Editing a minibinder against a Lachnospiraceae polyketide cyclase family protein

The target is a Lachnospiraceae polyketide cyclase / dehydrase and lipid transport protein, or possibly one domain of it: MATINTKASFQCPVQKVWQTVVALTNYSWRRNIEQVEIIKSGKKFIEHTKKGRQTTFRVTASETCRRYDLNMENKLMKGHYTYRFSNDKGETSLEITLDADAKWYFKPFAGFYLKKQVNAYIEDLRKAVEK

The starting design is an 89-residue minibinder: DDLEKVLNEFKRLKKAIERGGNIRETLEIFAKILKQLPKDPYFAEYAKFVKKLIKNPGEIDEDEFRDDFIFLVDFIIDLFEDKIKAEKQ

Co-folded model of the target and the binder:
Amino acid sequence: MATINTKASFQCPVQKVWQTVVALTNYSWRRNIEQVEIIKSGKKFIEHTKKGRQTTFRVTASETCRRYDLNMENKLMKGHYTYRFSNDKGETSLEITLDADAKWYFKPFAGFYLKKQVNAYIEDLRKAVEK
Amino acid sequence: DDLEKVLNEFKRLKKAIERGGNIRETLEIFAKILKQLPKDPYFAEYAKFVKKLIKNPGEIDEDEFRDDFIFLVDFIIDLFEDKIKAEKQ
């Protein structure tokens, strides 16, 4: 089990951060995403990376500008994302937690891999919302 | 330096397995490269994993492992590149 927890602040209203995160068809701000395939609106989608990897996501909770929870699964691991949004005097605080269970031969690296992916996601998100 | 030499070895390993390299030979090359790894937190858990893998090669589904191993080696390459960039700054 690998657990990643990352907090970030954004100099913009929480609604902008929220809309950018949940607007799945507008994914061009993500550096590593080739396509997002919507399977069931608001419930299930597949991310296709530029390196050819697929990850299936299932939305398990969605509370506008507060909470966005998803289960994730790909060939290497299964996990659960939790996004927590809060407004702090016109700025946004976002906490992302990921708990993942990886195949045994990948377990030693899962935490480092996932932290790198979440950090890249945060950097791309900041650039997208703080334009 | 030593990290750049190891990085190049992993890049060569990736190309070899992409060309259909033998899994057992690939693991032996991998183990040889890992003996060159510097002792630091990035690679401590990885050294344990590789030693376990060499000891128990029959626990590997070879068809599934090939695809996952390429991803693993890509991940290692990314880690080495990031570490090299951090040391040069």
């Amino acid at each position: 089990m690998a657990t990643i927890n990352t907090k970030a602040s954004f100099q913009c209203p929480v609604q902008k951060v929220w809309q950018t995160v949940v607007a799945l068809t507008n994914y061009s701000w993500r550096r590593n995403i080739e396509q997002v395939e919507i399977i069931k609106s608001g419930k299930k989608f597949i991310e296709h990376t530029k390196k050819g990897r697929q990850t299936t996501f299932r939305v398990t909770a969605s509370e506008t500008c507060r909470r966005y929870d998803l289960n994730m699964e790909n060939k290497l691991m299964k996990g659960h994302y939790t996004y927590r949004f809060s407004n702090d005097k016109g700025e946004t605080s976002l906490e992302i937690t990921l708990d993942a269970d990886a195949k045994w031969y990948f377990k030693p690296f899962a935490g480092f891999y996932l932290k790198k992916q979440v950090n890249a996601y945060i950097e791309d998100l900041r650039k997208a919302v703080e334009k | 330096d030593d990290l750049e030499k190891v990085l190049n070895e992993f890049k060569r390993l990736k190309k070899a397995i992409e060309r259909g390299g033998n899994i057992r030979e690939t693991l032996e090359i991998f183990a040889k490269i890992l003996k060159q790894l510097p002792k630091d937190p990035y690679f401590a858990e990885y050294a344990k994993f590789v030693k376990k893998l060499i000891k128990n090669p029959g626990e590997i589904d070879e068809d599934e492992f090939r695809d996952d191993f390429i991803f693993l080696v890509d991940f290692i390459i990314d880690l080495f590149e990031d570490k090299i960039k951090a040391e040069k700054q």

The target site includes helical residues Trp104, Tyr105, Phe106, Pro108, Phe109, Phe112, Tyr113, Lys116 and Gln117, along with Arg53 on a strand and Arg31, Lys51, Lys75, Leu76 and Lys103 in loops. All structures and effects on binding here are computed predictions, not measurements. Each round edits the best design so far, called the parent sequence.

1. What does Y46L do in the binder's third helix? Predicted binding is about unchanged, so the parent sequence stays. Leucine rests against target Phe109 as tyrosine does, and binder Leu79 picks up target Lys116. In this setting, an aliphatic side chain seems able to stand in for the ring.

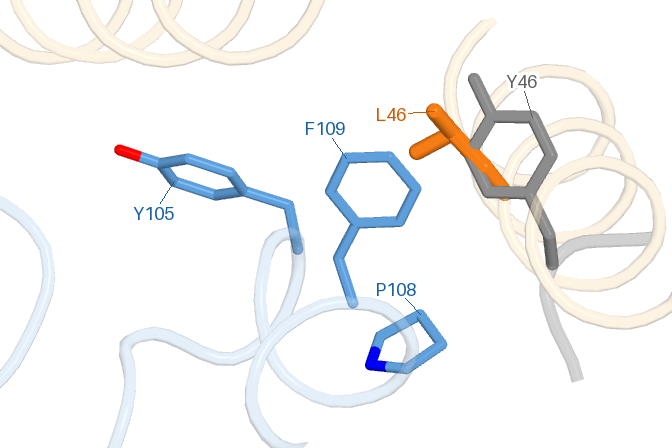
Y46L beside target Tyr105, Pro108 and Phe109, with the old side chain gray, the new one orange and target residues blue. Each close-up shows one of several predicted models, with close polar atoms joined by dashes; the text goes by what most predictions agree on, which may be fewer bonds.

2. How does D68F, in the fourth helix, fare? It brings a large predicted gain and is carried forward. Aspartate lies against target Leu76 and Tyr105, with a salt bridge to Lys103 and a hydrogen bond to Tyr105. Phenylalanine gives up both polar links but keeps the packing and adds target Phe106, probably covering this nonpolar patch better. Elsewhere, binder Ile60, Glu64 and Asp67 gain interactions with target Trp104, Tyr105 and Arg53 respectively, while binder Asp82 loses its bridge to Lys116.

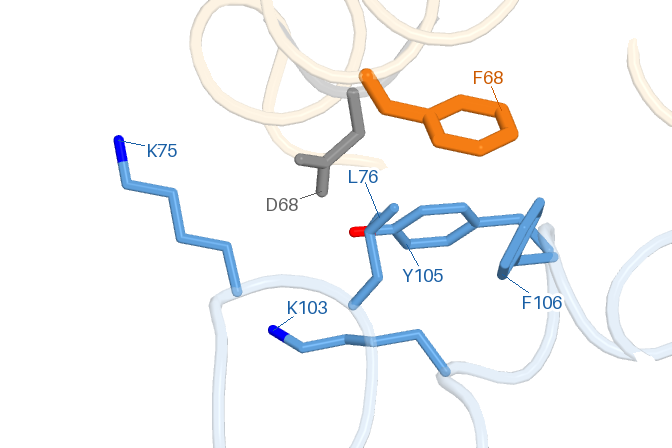
D68F among target Lys75, Leu76, Lys103, Tyr105 and Phe106.

3. What follows from D67Q/F68V/D78N, all in the fourth helix? The calculation strongly disfavors the set, and it is dropped. The edits remove charges that pair with target Arg53, Lys75 and Lys51, along with the ring against Leu76, Tyr105 and Phe106. Either loss could matter, but the variant cannot be placed reliably on the target.

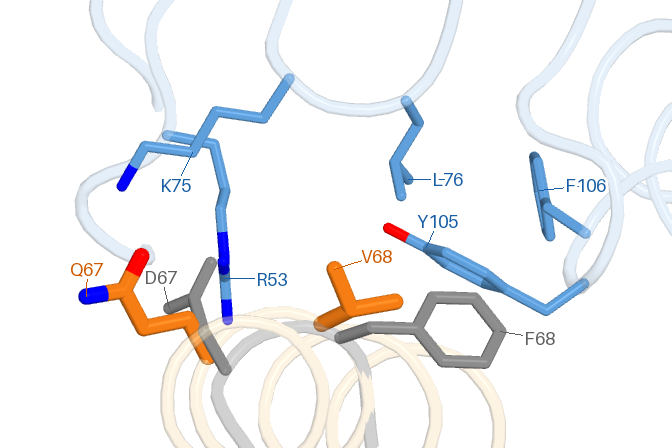
F68V/D67Q laid onto the parent sequence's pose, near target Arg53, Lys75, Leu76, Tyr105 and Phe106.

4. What about F49Y/D67W/F68L/F75W, across the third and fourth helices? The result is a large predicted loss, and none is kept. In the parent sequence, binder Phe49 meets target Trp104, Tyr105 and Pro108, while binder Phe75 sits among Phe109, Phe112, Tyr113 and Lys116. Bigger rings may crowd these spots, and the binder also loses the Asp67 charge and Phe68 ring. No dependable complex emerges to separate these explanations.

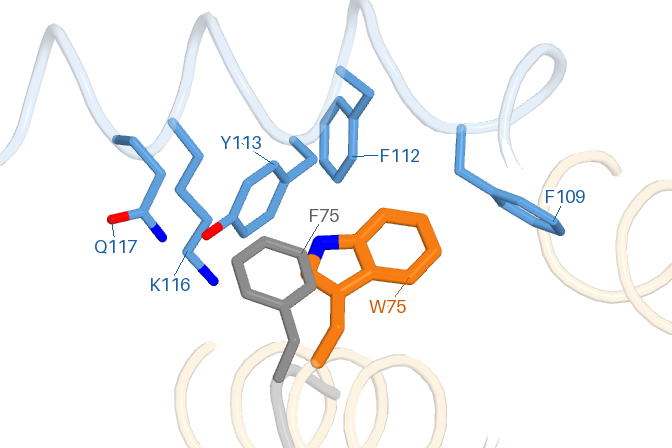
F75W with target Phe109, Phe112, Tyr113, Lys116 and Gln117.

5. What happens when D67E lengthens an acid in the fourth helix? The calculation finds little difference, and aspartate stays. Binder Asp67 forms salt bridges with target Arg53 and Lys75, plus a backbone hydrogen bond to Arg53. Glutamate engages only Lys75, by charge and packing, which suggests some freedom in how an acid meets this basic patch.

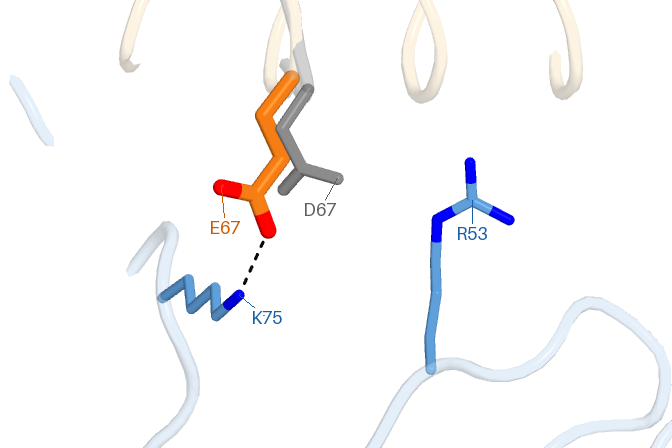
D67E next to target Arg53 and Lys75.

6. How does the fourth helix take F68W? The edit is predicted to weaken binding, so Phe68 remains. Tryptophan touches the same target residues, Leu76, Tyr105 and Phe106, and the contacts therefore do not explain the loss. Its larger ring may fit less comfortably.

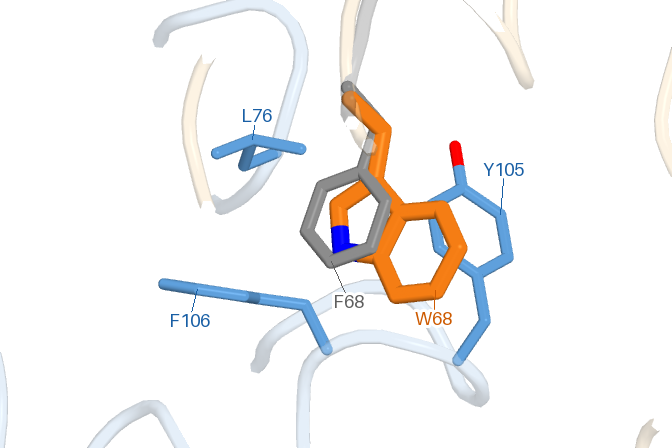
F68W beside target Leu76, Tyr105 and Phe106.

7. What comes of F43Y/F49H/L53I/L79V, three edits in the third helix and one in the fourth? The calculation favors them, and all four enter the parent sequence. Binder His49 keeps phenylalanine's contacts with target Trp104, Tyr105 and Pro108 and adds a hydrogen bond to the Trp104 backbone. Binder Ile53 reaches Tyr105 as well as Trp104, and binder Tyr46 and Phe65 also settle against Tyr105. Binder Tyr43 retains target Phe109 and Phe112, whereas the shorter Val79 lets go of Phe112 and Lys116. Closer enclosure of target Tyr105 may explain the gain, though no single edit can be credited.

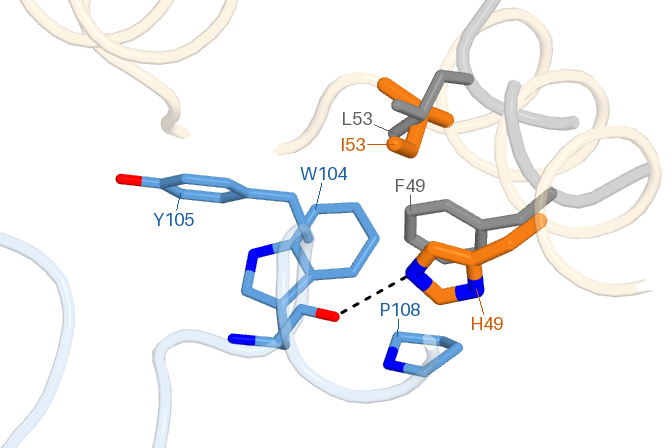
F49H/L53I with target Trp104, Tyr105 and Pro108.

8. Where does Y46H/F65A/D74G/F75Y, in the same two helices, lead? It is predicted to weaken binding sharply and is discarded. The edits alter two binder rings touching target Tyr105, remove the acid paired with target Lys51, and add a hydroxyl to binder Phe75 in largely aromatic surroundings. Glycine also tends to destabilize helices. The bound arrangement is too uncertain to single out a cause.

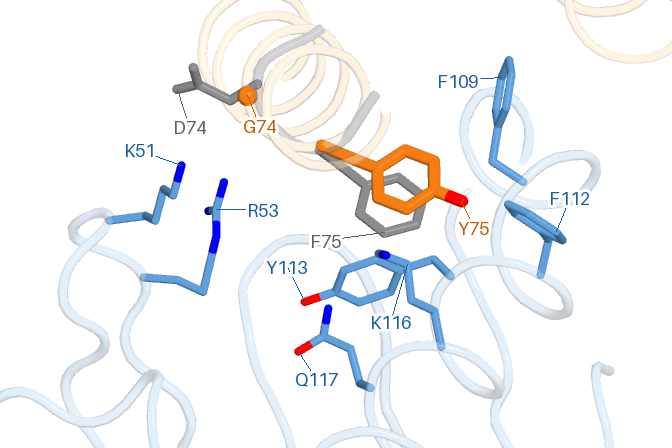
F75Y/D74G near target Lys51, Arg53, Phe109, Phe112, Tyr113 and Lys116.

9. What if Y46F removes one hydroxyl from the third helix? A large predicted loss follows, and the parent sequence keeps tyrosine. Binder Tyr46 hydrogen-bonds to the backbone of target Tyr105 and lies against Tyr105, Pro108 and Phe109. Phenylalanine cannot make that bond and sits against Phe109 and Phe112. Binder Tyr43 also loses those two rings, and binder His49 loses its bond to target Trp104, so the hydroxyl appears to organize several neighbors in this setting.

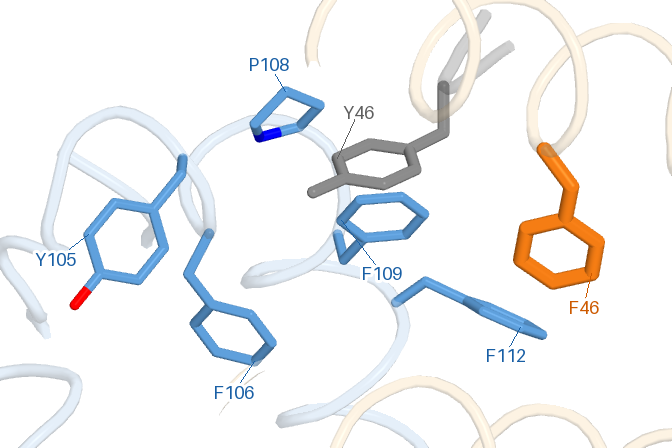
Y46F among target Tyr105, Phe106, Pro108, Phe109 and Phe112.

10. How does Y42I/Y46F/I76F, spanning the third and fourth helices, compare? It is predicted to strengthen binding, and all three edits are carried forward. Binder Phe46 again trades the backbone bond for a place against target Phe109 and Phe112, and binder Tyr43 again loses its packing. This time binder His49 moves its hydrogen bond from the backbone of target Trp104 to that of Tyr105, and also reaches Phe109. Binder Ile42 and Phe76 keep their predecessors' partners, target Phe112 and Phe109. One or both companion edits may reshape the packing to accommodate Phe46.

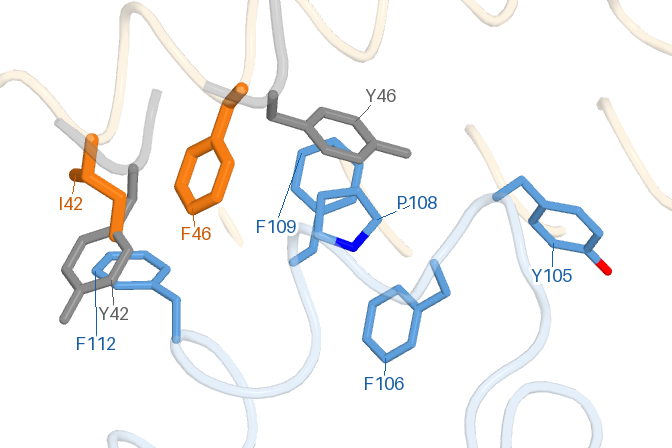
Y46F/Y42I with target Tyr105, Phe106, Pro108, Phe109 and Phe112.

11. What is the effect of G58D/F68D/D82E, in a loop and the fourth helix? Predicted binding stays about level, and the edits are not adopted. Binder Asp68 loses target Phe106 but bridges to Arg53 and Lys103 and hydrogen-bonds to Tyr105. The acid at binder position 82 switches from target Lys116 to Arg31. Binder position 58 remains without a stable contact, although neighboring Glu59 now meets target Trp104. These new interactions may offset the missing ring, so phenylalanine's advantage at 68 seems to depend on context.

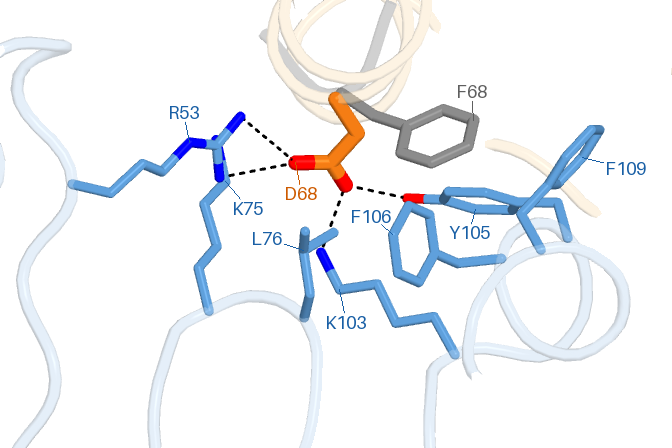
F68D near target Arg53, Leu76, Lys103, Tyr105 and Phe106.

12. What does the added hydroxyl of F71Y do in the fourth helix? The calculation disfavors it, and Phe71 stays. Both rings touch target Arg53, Leu76 and Tyr113, but tyrosine gains a hydrogen bond to Tyr113 while losing Phe106. Binder Phe68 also parts from target Leu76, and binder Asp67 loses links to Arg53 and Lys75. The new bond apparently does not repay the disturbance around it.

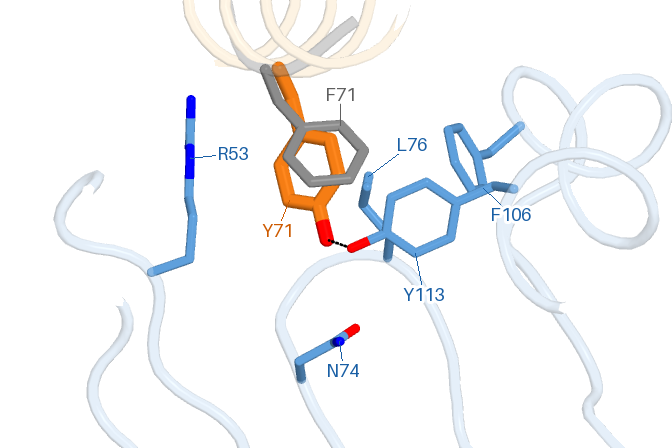
F71Y with target Arg53, Asn74, Leu76, Phe106 and Tyr113.

13. How is I53D/I60Y/D67R/D82W, spread over both helices and their connecting loop, received? It gives a large predicted loss and is set aside. Binder Ile53 and Ile60 normally cover target Trp104 and Tyr105, where a charge or a bulkier ring may fit poorly. Arginine replaces an acid facing target Arg53 and Lys75, inviting repulsion, and tryptophan cannot keep the salt bridge to Lys116. Without a trustworthy model of the complex, these remain inferences.

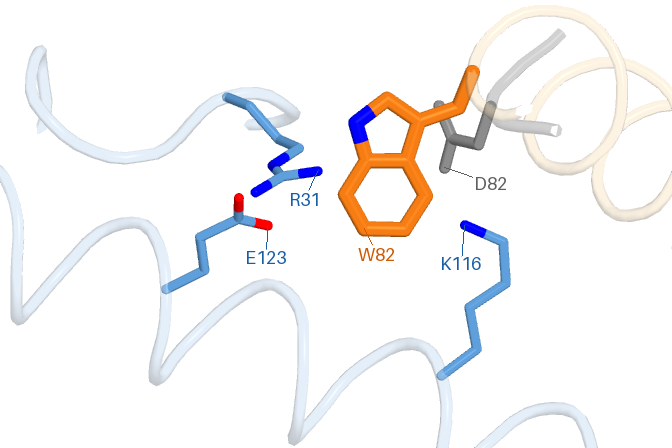
D82W laid onto the parent sequence's pose, near target Arg31, Lys116 and Glu123.

14. What does Y43F/I53Y/L72D do in the third and fourth helices? It is heavily disfavored by the calculation, leaving the parent sequence unchanged. Binder Tyr43 only grazes target Phe112, whereas binder Ile53 lies against Trp104 and Tyr105, and binder Leu72 against Phe109. Burying an acid beside Phe109 is a plausible cost, as is extra bulk near Trp104, but the variant's placement is unresolved.

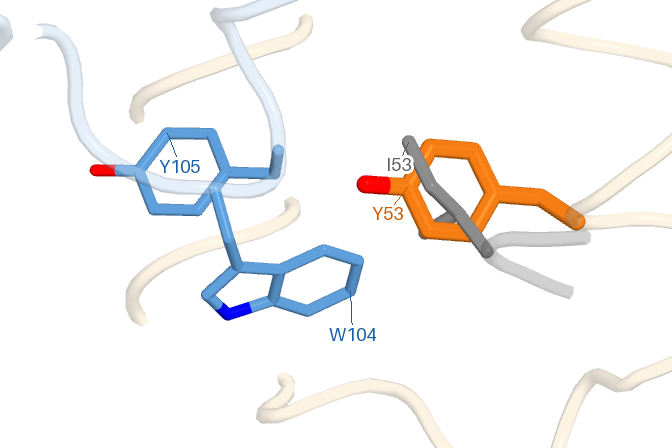
I53Y beside target Trp104 and Tyr105.

15. What about Q36M, in the second helix? There is no clear predicted gain or loss, and glutamine stays. Neither side chain keeps a contact with the target. Binder Phe68 newly touches target Phe109, without evident benefit.

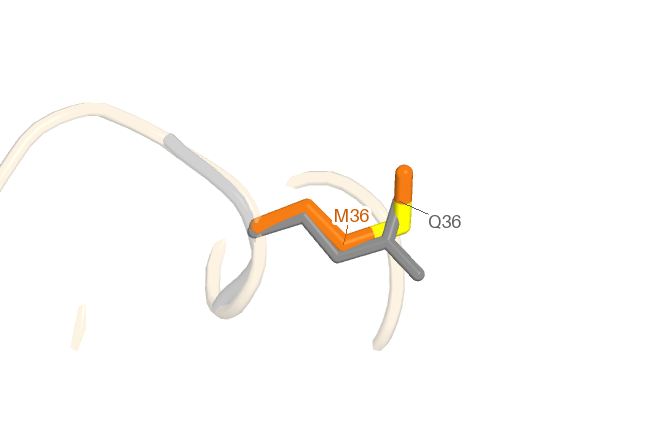
Q36M, with no target residue near enough to be drawn.

16. How does N56S/E64H/I70S/F76K, in the loop and fourth helix, turn out? It is predicted to weaken binding greatly and is not kept. Binder Asn56 and Ile70 only brush the target, but binder Glu64 bridges to target Lys103 and hydrogen-bonds to Tyr105, and binder Phe76 leans on Phe109. Losing that acid and placing a charge against the aromatic patch could both hurt, although no reliable bound structure is available to check.

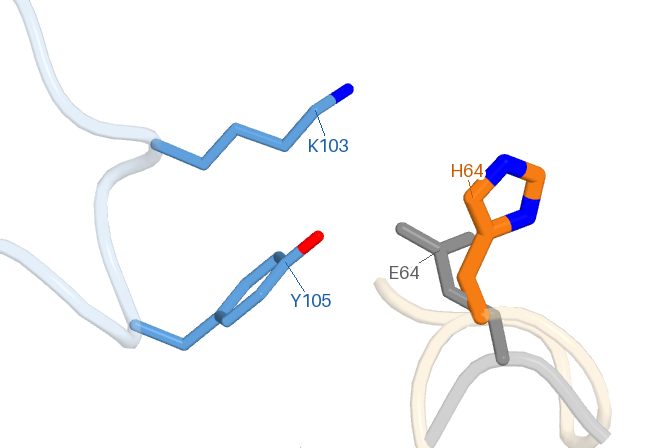
E64H next to target Lys103 and Tyr105.

The best design overall comes from round 10. It carries Y42I/F43Y/Y46F/F49H/L53I/D68F/I76F/L79V and shows a large predicted gain over the start, with a confidently modelled interface.

Its sequence is: DDLEKVLNEFKRLKKAIERGGNIRETLEIFAKILKQLPKDPIYAEFAKHVKKIIKNPGEIDEDEFRDFFIFLVDFFIDVFEDKIKAEKQ

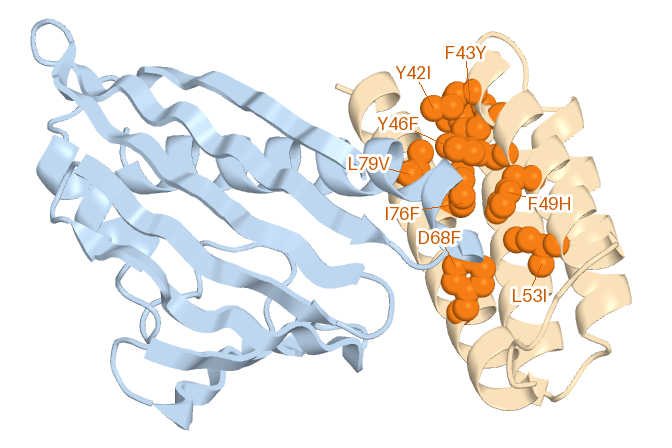
The whole final complex, with the target pale blue, the binder pale orange and side chains that differ from the start as orange spheres.

What, then, does this target want from a binder? The predictions favor a nonpolar center supplied by two helices. Binder Phe68 and Phe71 cover target Leu76 and Phe106, while binder Ile42, Phe46, Leu72, Phe75 and Phe76 surround target Phe109 and Phe112. Binder Ile53 and Ile60 lie against target Trp104 and Tyr105. A hydrogen bond to the target backbone there also seems valuable, whether from binder Tyr46 or His49, so those positions are best considered together with their neighbors.

Around that center, the favored designs set acids against the target's basic rim: binder Glu64 with Lys103, Asp67 with Arg53 and Lys75, Asp74 and Asp78 with Lys51, and Asp82 with Lys116. Glutamate is tolerated at binder position 67, as is aspartate at 68 in one combination.

The predictions argue against tryptophan at binder position 68, tyrosine at 71, and removing the Tyr46 hydroxyl alone from the round 7 design. They also disfavor sets that strip rim acids or put charges at binder positions 53, 72 or 76, though those edits are only tested alongside others.